The starting design is a 65-residue minibinder that lays two helices against a largely helical face of a Tox-SHH domain-containing protein from Betaproteobacteria. No experiments stand behind the structures or binding outcomes described here; all are predictions.

Target sequence: MYGPKKRCGCHRDPCDITRHCDQPSQRRPKDSHRVVQDEWAKSQGYAKYNSGDAPSILLNRSPNHAAITTQQNASRDARVGAGNGKWSSTIREEFEYSSKDLKAAGVSEKCRKRALKKSYQYFDEI

Starting binder sequence: SKRERNRRFLDNFKRAFYIMDENGDDLDDETVDEVFDFFLKNFNEDNSDELLKQVRKMLEKKRRR

Structure prediction before any mutation:
Amino acid sequence: MYGPKKRCGCHRDPCDITRHCDQPSQRRPKDSHRVVQDEWAKSQGYAKYNSGDAPSILLNRSPNHAAITTQQNASRDARVGAGNGKWSSTIREEFEYSSKDLKAAGVSEKCRKRALKKSYQYFDEI
Amino acid sequence: SKRERNRRFLDNFKRAFYIMDENGDDLDDETVDEVFDFFLKNFNEDNSDELLKQVRKMLEKKRRR
């Protein structure tokens, strides 16, 4: 794979959406949130999935990112409680969770659209 | 299989984005939200063409300028 690792010399994304590995290391009070859950993606057997390459967005640590974590835990616990595997969700379900998570986190609809676009493009390639 | 279902979802979600892009950059936040909620909530493999038809219809109603 010969694609660029980073966006050298480019303007930063107006929504702070880039590969997780390219987010600023000094980003407090924000966290780098992978748009689609990393643990789900790792469990799906995508040969080319890389946690660092996955699209992410910067979100305020509290309350926005904490609210997402709460929703993700609840969804996972519901699947387990129903007797299904922890990561048994389909990609449709994960994208629906991602969309609702970003909305709950206060991400603008323009940035939500962009985050979901970047994410489907990534999963389409891997 | 799950893999096939996941692939078909990605293909059709991509089509939805293409449809939105055809309608230009003037889509307001309410329209974008409505399209995402509609598509993601209602998608399954058996209704993809009808679902995308409805997406186009939603966007046509919102293109008044």
């Amino acid at each position: 794979m010969y694609g660029p690792k980073k966006r050298c010399g480019c303007h930063r994304d107006p929504c702070d959406i880039t590969r997780h590995c390219d987010q600023p290391s000094q980003r407090r009070p924000k966290d780098s949130h992978r748009v689609v859950q990393d643990e789900w993606a790792k469990s799906q057997g995508y040969a080319k999935y890389n946690s660092g390459d996955a699209p992410s967005i910067l979100l305020n640590r509290s309350p926005n990112h904490a609210a997402i974590t709460t929703q993700q835990n609840a969804s996972r616990d519901a699947r387990v409680g129903a007797g299904n595997g922890k990561w048994s969700s389909t990609i449709r379900e994960e994208f629906e969770y991602s969309s609702k998570d970003l909305k709950a986190a206060g991400v603008s609809e323009k940035c939500r659209k962009r985050a979901l676009k970047k994410s489907y493009q990534y999963f389409d390639e891997i | 299989s799950k893999r096939e279902r996941n692939r078909r979802f990605l293909d059709n979600f991509k089509r939805a984005f293409y449809i939105m892009d055809e309608n230009g950059d003037d889509l307001d936040d309410e329209t974008v939200d409505e399209v995402f909620d509609f598509f993601l909530k209602n998608f399954n493999e058996d209704n993809s063409d009808e679902l995308l038809k409805q997406v186009r219809k939603m966007l046509e109603k919102k293109r008044r300028r």

On the binder's first helix, Phe9, Leu10, Phe13 and Phe17 cover a hydrophobic strip formed by target Ile91, Phe95, Leu116, Tyr120 and Phe123. The second helix adds Phe36 and Leu40 to this core and turns Asp33 and Asp37 toward basic target side chains. This design is the first running best.

## Mutant 1: F13L

F13L shrinks a first-helix residue that rests against target Phe95, Leu116 and Tyr120. The change seems to hurt predicted binding. Leucine reaches only Tyr120, and binder Phe17 also loses target Leu116, suggesting that the phenyl ring fills this site better.

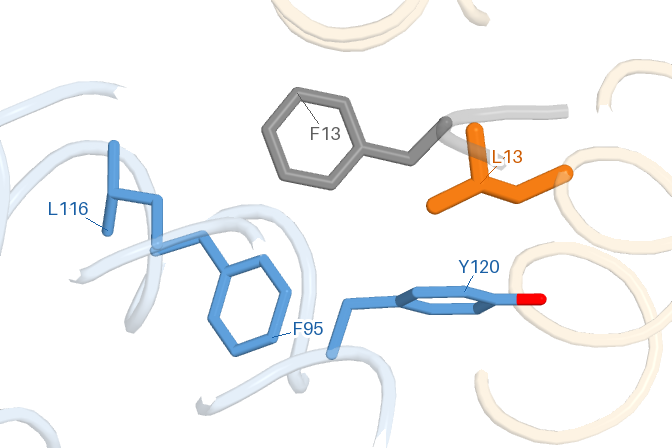
F13L beside target Phe95, Leu116 and Tyr120, with the old side chain in gray, the new one in orange and target residues in blue. These views use one predicted model apiece and draw its polar contacts as dashes; the text follows the consensus of the predictions, so the two can differ.

## Mutant 2: K41R and F43T

Binder Lys41, on the second helix, only grazes target Arg92 and Glu96, while binder Phe43, in a loop, lies against Arg92. K41R with F43T is a predicted loss for binding. Thr43 scarcely reaches Arg92, Arg41 remains peripheral, and binder Leu40 loses target Phe95. Removal of the ring is a plausible cause, although this pair does not isolate it.

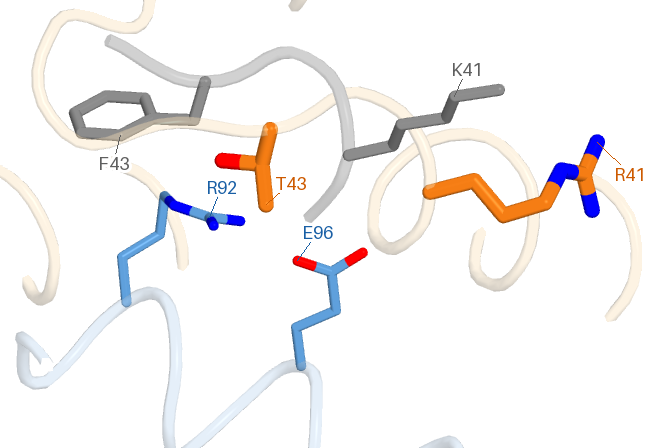
K41R and F43T with target Arg92 and Glu96.

## Mutant 3: D33S

Binder Asp33, on the second helix, forms salt bridges with target Lys103 and Arg112 but sits against the like-charged Glu109. Set against the running best, the D33S variant is indistinguishable in predicted binding. Serine hydrogen-bonds to the same basic residues, so relief of repulsion may offset the lost charge pairing.

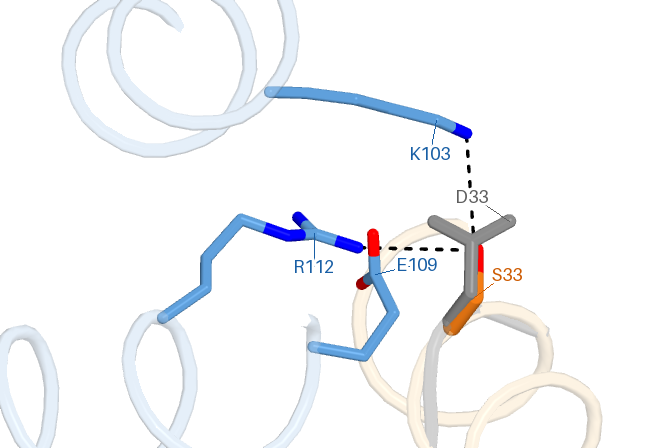
D33S with target Lys103, Glu109 and Arg112.

## Mutant 4: F13Y

F13Y adds a hydroxyl to the ring seated among target Phe95, Leu116 and Tyr120. The change appears to weaken modelled binding. Of those partners, tyrosine retains only Tyr120, probably because its polar tip fits poorly in this hydrophobic site.

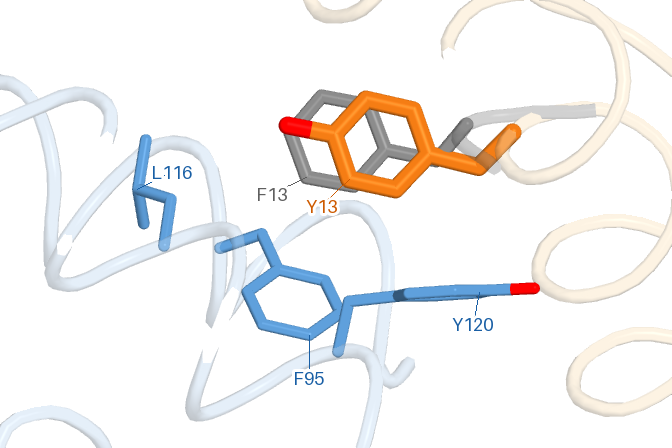
F13Y with target Phe95, Leu116 and Tyr120.

## Mutant 5: F9Y and L40D

Binder Phe9 contacts target Ile91, Arg92 and Phe95. Binder Leu40 touches target Phe95 and Glu96 and makes a backbone hydrogen bond to Arg92. F9Y with L40D is a large loss for computed binding. The mutant cannot be placed reliably, so its contacts are unknown. Burying a hydroxyl and a carboxylate near Phe95 is likely costly, but their effects cannot be separated.

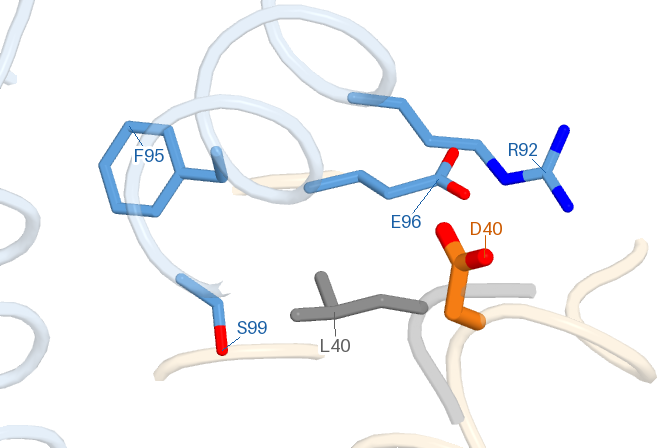
L40D with target Arg92, Phe95, Glu96 and Ser99.

## Mutant 6: D29I

D29I puts a branched hydrophobic residue in place of a second-helix aspartate that touches target Glu109. Compared with the running best, the variant is far inferior in predicted binding. Isoleucine still touches Glu109, and the contacts do not explain so large a drop.

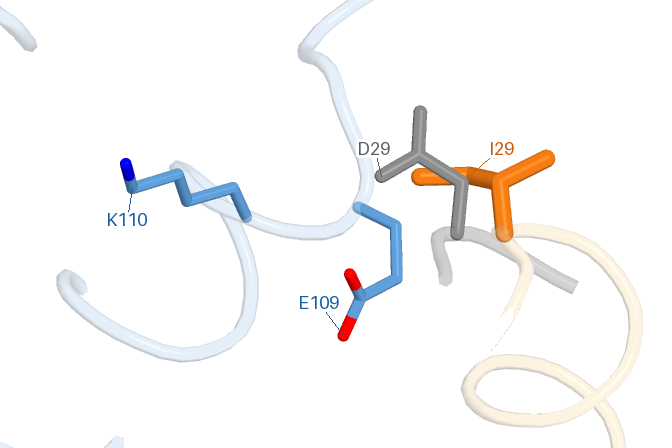
D29I with target Glu109 and Lys110.

## Mutant 7: F13M and D33M

F13M replaces the ring that meets target Phe95, Leu116 and Tyr120, and D33M removes the salt bridges to target Lys103 and Arg112. Together the changes seem to hurt predicted binding. The binder shifts, with Met13 keeping only Tyr120 and Met33 lying against target Lys113, Arg114 and Lys117. The reduced packing at position 13 echoes F13L and F13Y and may contribute, though neither mutation is tested alone.

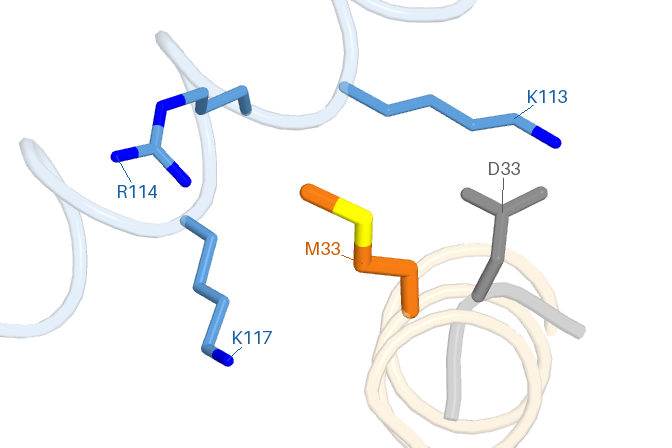
D33M with target Lys113, Arg114 and Lys117, the old binder superimposed on the new pose.

## Mutant 8: L10V and K14L

On the first helix, Leu10 nestles among target Ile91, Phe95, Tyr120 and Phe123, while binder Lys14 runs along Tyr120 and pairs with target Asp124. L10V with K14L is a large predicted loss for binding. No dependable bound arrangement emerges. A shorter core side chain, the loss of the lysine's charge, or both could be responsible.

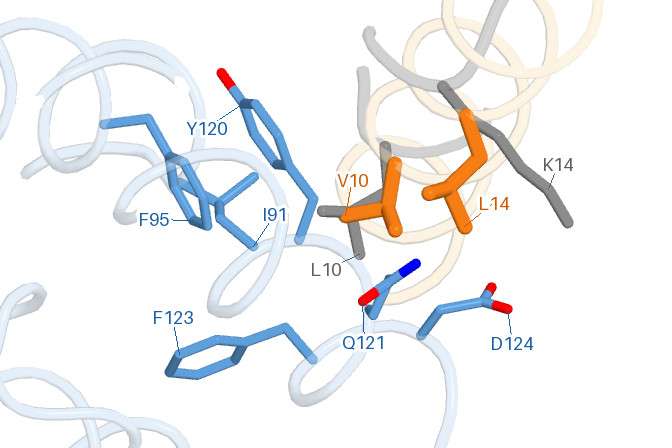
L10V and K14L with target Ile91, Phe95, Tyr120, Phe123 and Asp124.

## Mutant 9: D33Y and K41N

D33Y replaces the aspartate paired with target Lys103 and Arg112, and K41N replaces the lysine that skims target Arg92 and Glu96. Against the running best, the variant's computed binding is far inferior. Tyr33 meets target Glu109, Lys110 and Lys113, Asn41 makes no persistent contact, and binder Phe13 and Phe17 both lose target Leu116. The bulky ring may displace the binder, but a contribution from K41N cannot be excluded.

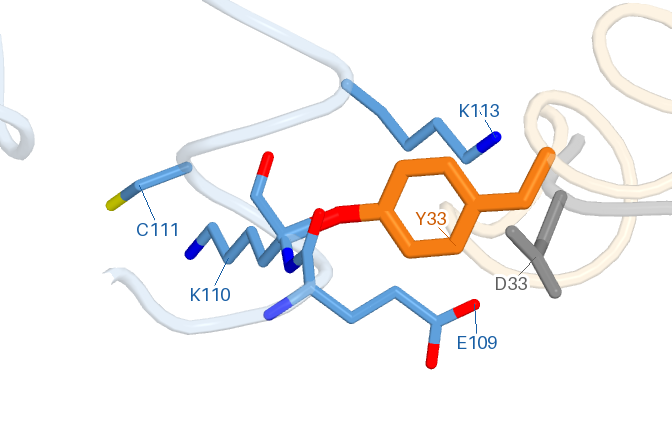
D33Y with target Glu109, Lys110, Cys111 and Lys113, the old binder superimposed on the new pose.

## Mutant 10: F36W

F36W enlarges a second-helix ring that lies against target Arg112, Lys113 and Leu116. The change seems to hurt modelled binding. Tryptophan keeps only Lys113, and binder Phe17 loses Leu116 as well, which suggests that the indole is too large to settle here.

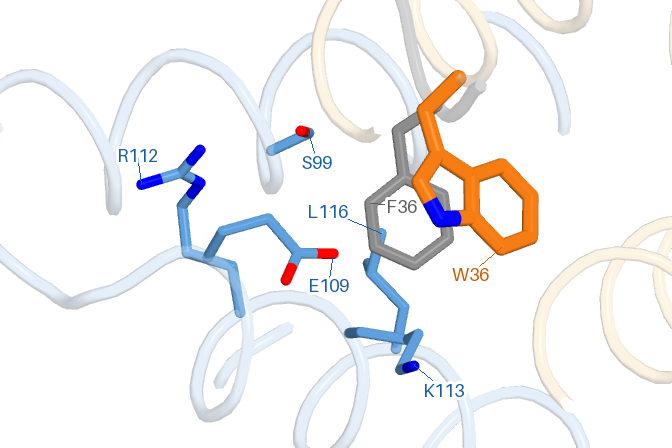
F36W with target Arg112, Lys113, Leu116 and nearby residues.

## Mutant 11: N6L and L10V

Binder Asn6, on the first helix, touches target Ile91 and hydrogen-bonds to its backbone, while binder Leu10 contacts target Ile91, Phe95, Tyr120 and Phe123. N6L with L10V is a loss for predicted binding. Leu6 moves to target Tyr46 and Phe123, Val10 touches target Phe123 and Asp124, and binder Lys2 loses its hydrogen bond to target Gln44. Both mutated positions leave Ile91, so lost hydrogen bonds and poorer core packing may each matter.

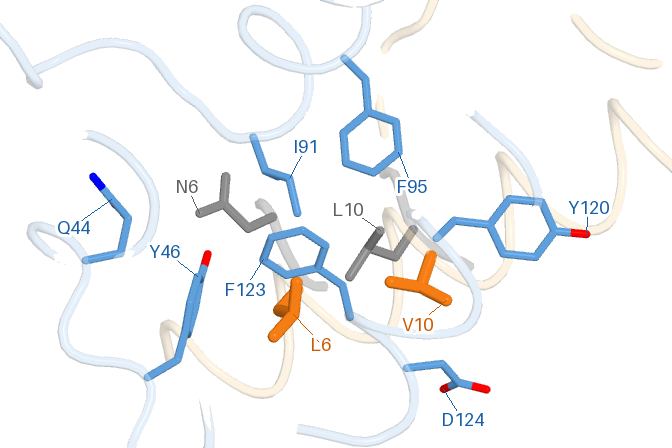
N6L and L10V with target Gln44, Tyr46, Ile91, Phe95, Tyr120, Phe123 and Asp124.

## Mutant 12: N6Q

N6Q lengthens by one methylene the side chain that hydrogen-bonds to the backbone of target Ile91. Set against the running best, the variant is superior in predicted binding. Glutamine gives up that bond but forms others with target Gln44 and Tyr46, while resting against Tyr46 and Ile91. Its extra reach probably lets it engage polar partners without leaving the hydrophobic strip. N6Q is carried forward.

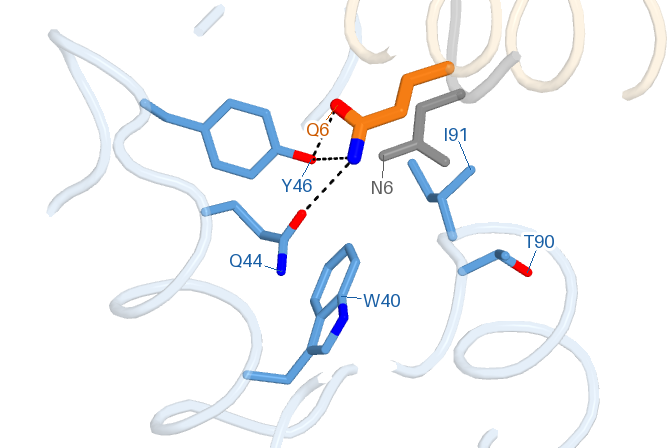
N6Q with target Trp40, Gln44, Tyr46, Thr90 and Ile91.

## Mutant 13: D33M and F36L

In the running best, Asp33 pairs with target Lys103 and Arg112 close to Glu109, and binder Phe36 contacts target Lys113 and Leu116. The combined D33M and F36L change seems to help predicted binding. Met33 lies along target Glu109, Arg112 and Lys113, Leu36 only brushes Lys113, and binder Asp29 takes over from binder Asp21 as the salt-bridge partner of Lys113.

Methionine may cover the aliphatic parts of these charged side chains without repelling Glu109, and the smaller leucine may make room for it. Neither mutation can be credited alone, and both are carried forward with N6Q.

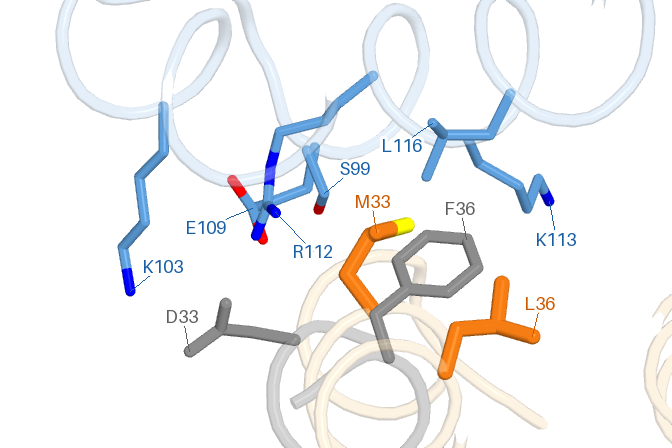
D33M and F36L with target Lys103, Glu109, Arg112, Lys113 and Leu116.

## Mutant 14: E30K and V32I

On the second helix, Glu30 hardly reaches target Glu109, and binder Val32 touches target Lys113. E30K with V32I is predicted to be binding-neutral. Lys30 now rests against Glu109 without forming a salt bridge, and Ile32 keeps the valine's contact, so neither seems to add much. The running best is unchanged.

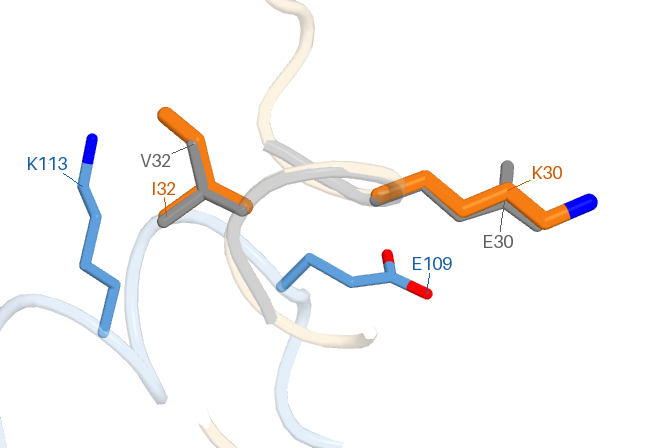
E30K and V32I with target Glu109 and Lys113.

## Mutant 15: E30K and K41R

E30K and K41R alter residues in marginal contact, the first with target Glu109 and the second with target Arg92 and Glu96. In computed binding, the variant is indistinguishable from the running best. Lys30 touches Glu109 and Arg41 stays at the fringe, where solvent probably screens their charges.

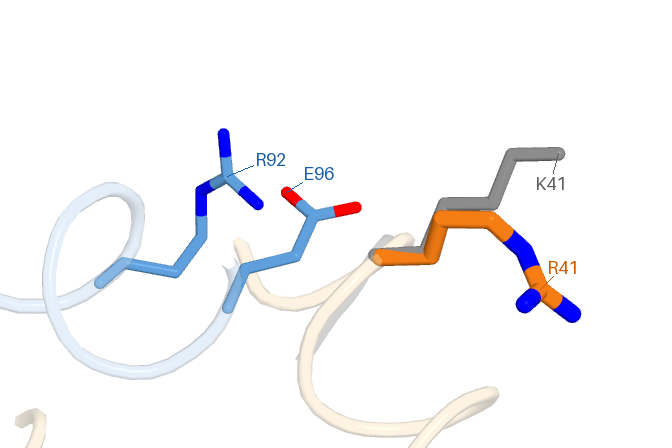
K41R with target Arg92 and Glu96.

## Mutant 16: E30K

E30K alone reverses a charge just within reach of target Glu109. The change seems to do nothing to predicted binding. The lysine only grazes Glu109, suggesting that opposite charges gain little when so loosely associated.

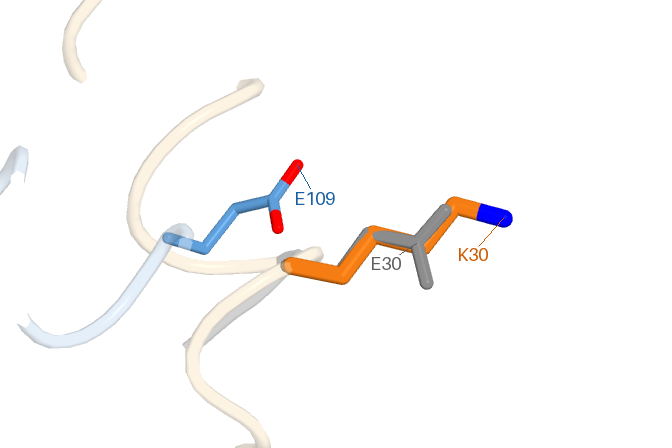
E30K with target Glu109.

## Mutant 17: K41R

K41R alone preserves the positive charge that skims target Arg92 and Glu96. It is binding-neutral in the prediction. Arginine engages them no more closely than lysine does. This points to F43T as the likelier cause of the loss in mutant 2, although the background differs.

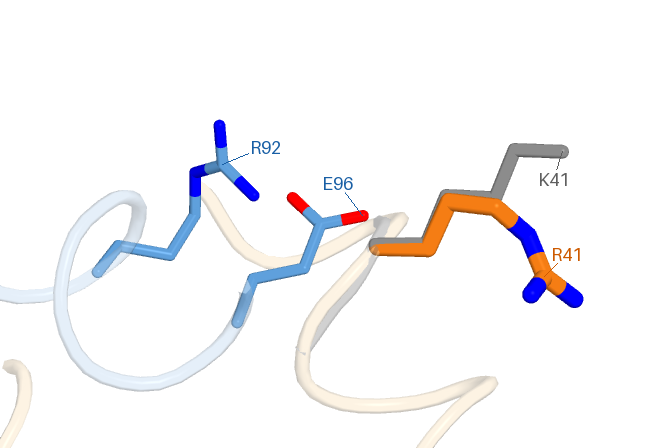
K41R beside target Arg92 and Glu96.

## Mutant 18: D26Y

Binder Asp26 lies in the loop between the first two helices and has no lasting contact with the target. Set against the running best, the D26Y variant is indistinguishable in modelled binding. Tyrosine finds no partner either, presumably because the position is too remote.

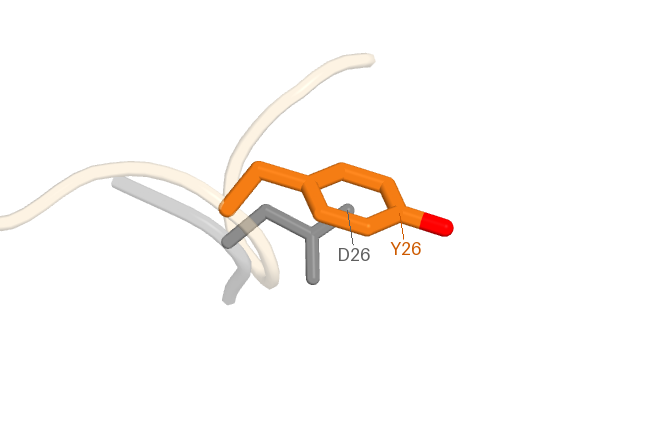
D26Y, with no target residue near enough to be drawn.

## The resulting design

The overall best is mutant 13, which carries N6Q, D33M and F36L. It is predicted to bind far better than the starting design, and its interface is modelled with confidence.

Final binder sequence: SKRERQRRFLDNFKRAFYIMDENGDDLDDETVMEVLDFFLKNFNEDNSDELLKQVRKMLEKKRRR

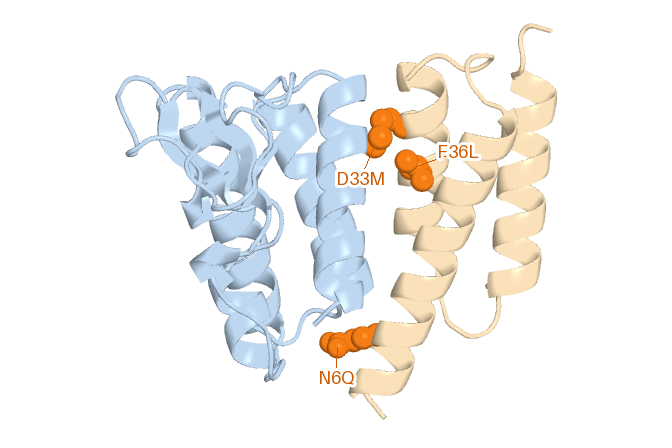
The final complex, with the target in pale blue, the binder in pale orange and the N6Q, D33M and F36L side chains as orange spheres.

The predictions favor a binder that covers the target's strip of Ile91, Phe95, Leu116, Tyr120 and Phe123 with closely fitting nonpolar side chains, here Phe9, Leu10, Phe13, Phe17 and Leu40. Binder position 13 prefers phenylalanine to leucine or tyrosine. Around this core, they favor glutamine at position 6 to reach target Gln44 and Tyr46, and methionine at 33 paired with leucine at 36 beside target Glu109, Arg112 and Lys113. They also support keeping binder Asp29 and, on the weaker evidence of paired mutations, Lys14 against target Asp124 and Phe43 against target Arg92.

Tryptophan at binder position 36 and isoleucine at 29 are disfavored. So are the tested combinations that shorten Leu10, add polarity at 9 and 40, or place tyrosine at 33. The mutations tried at binder positions 26, 30 and 32, and arginine at 41, offer no expected gain in binding.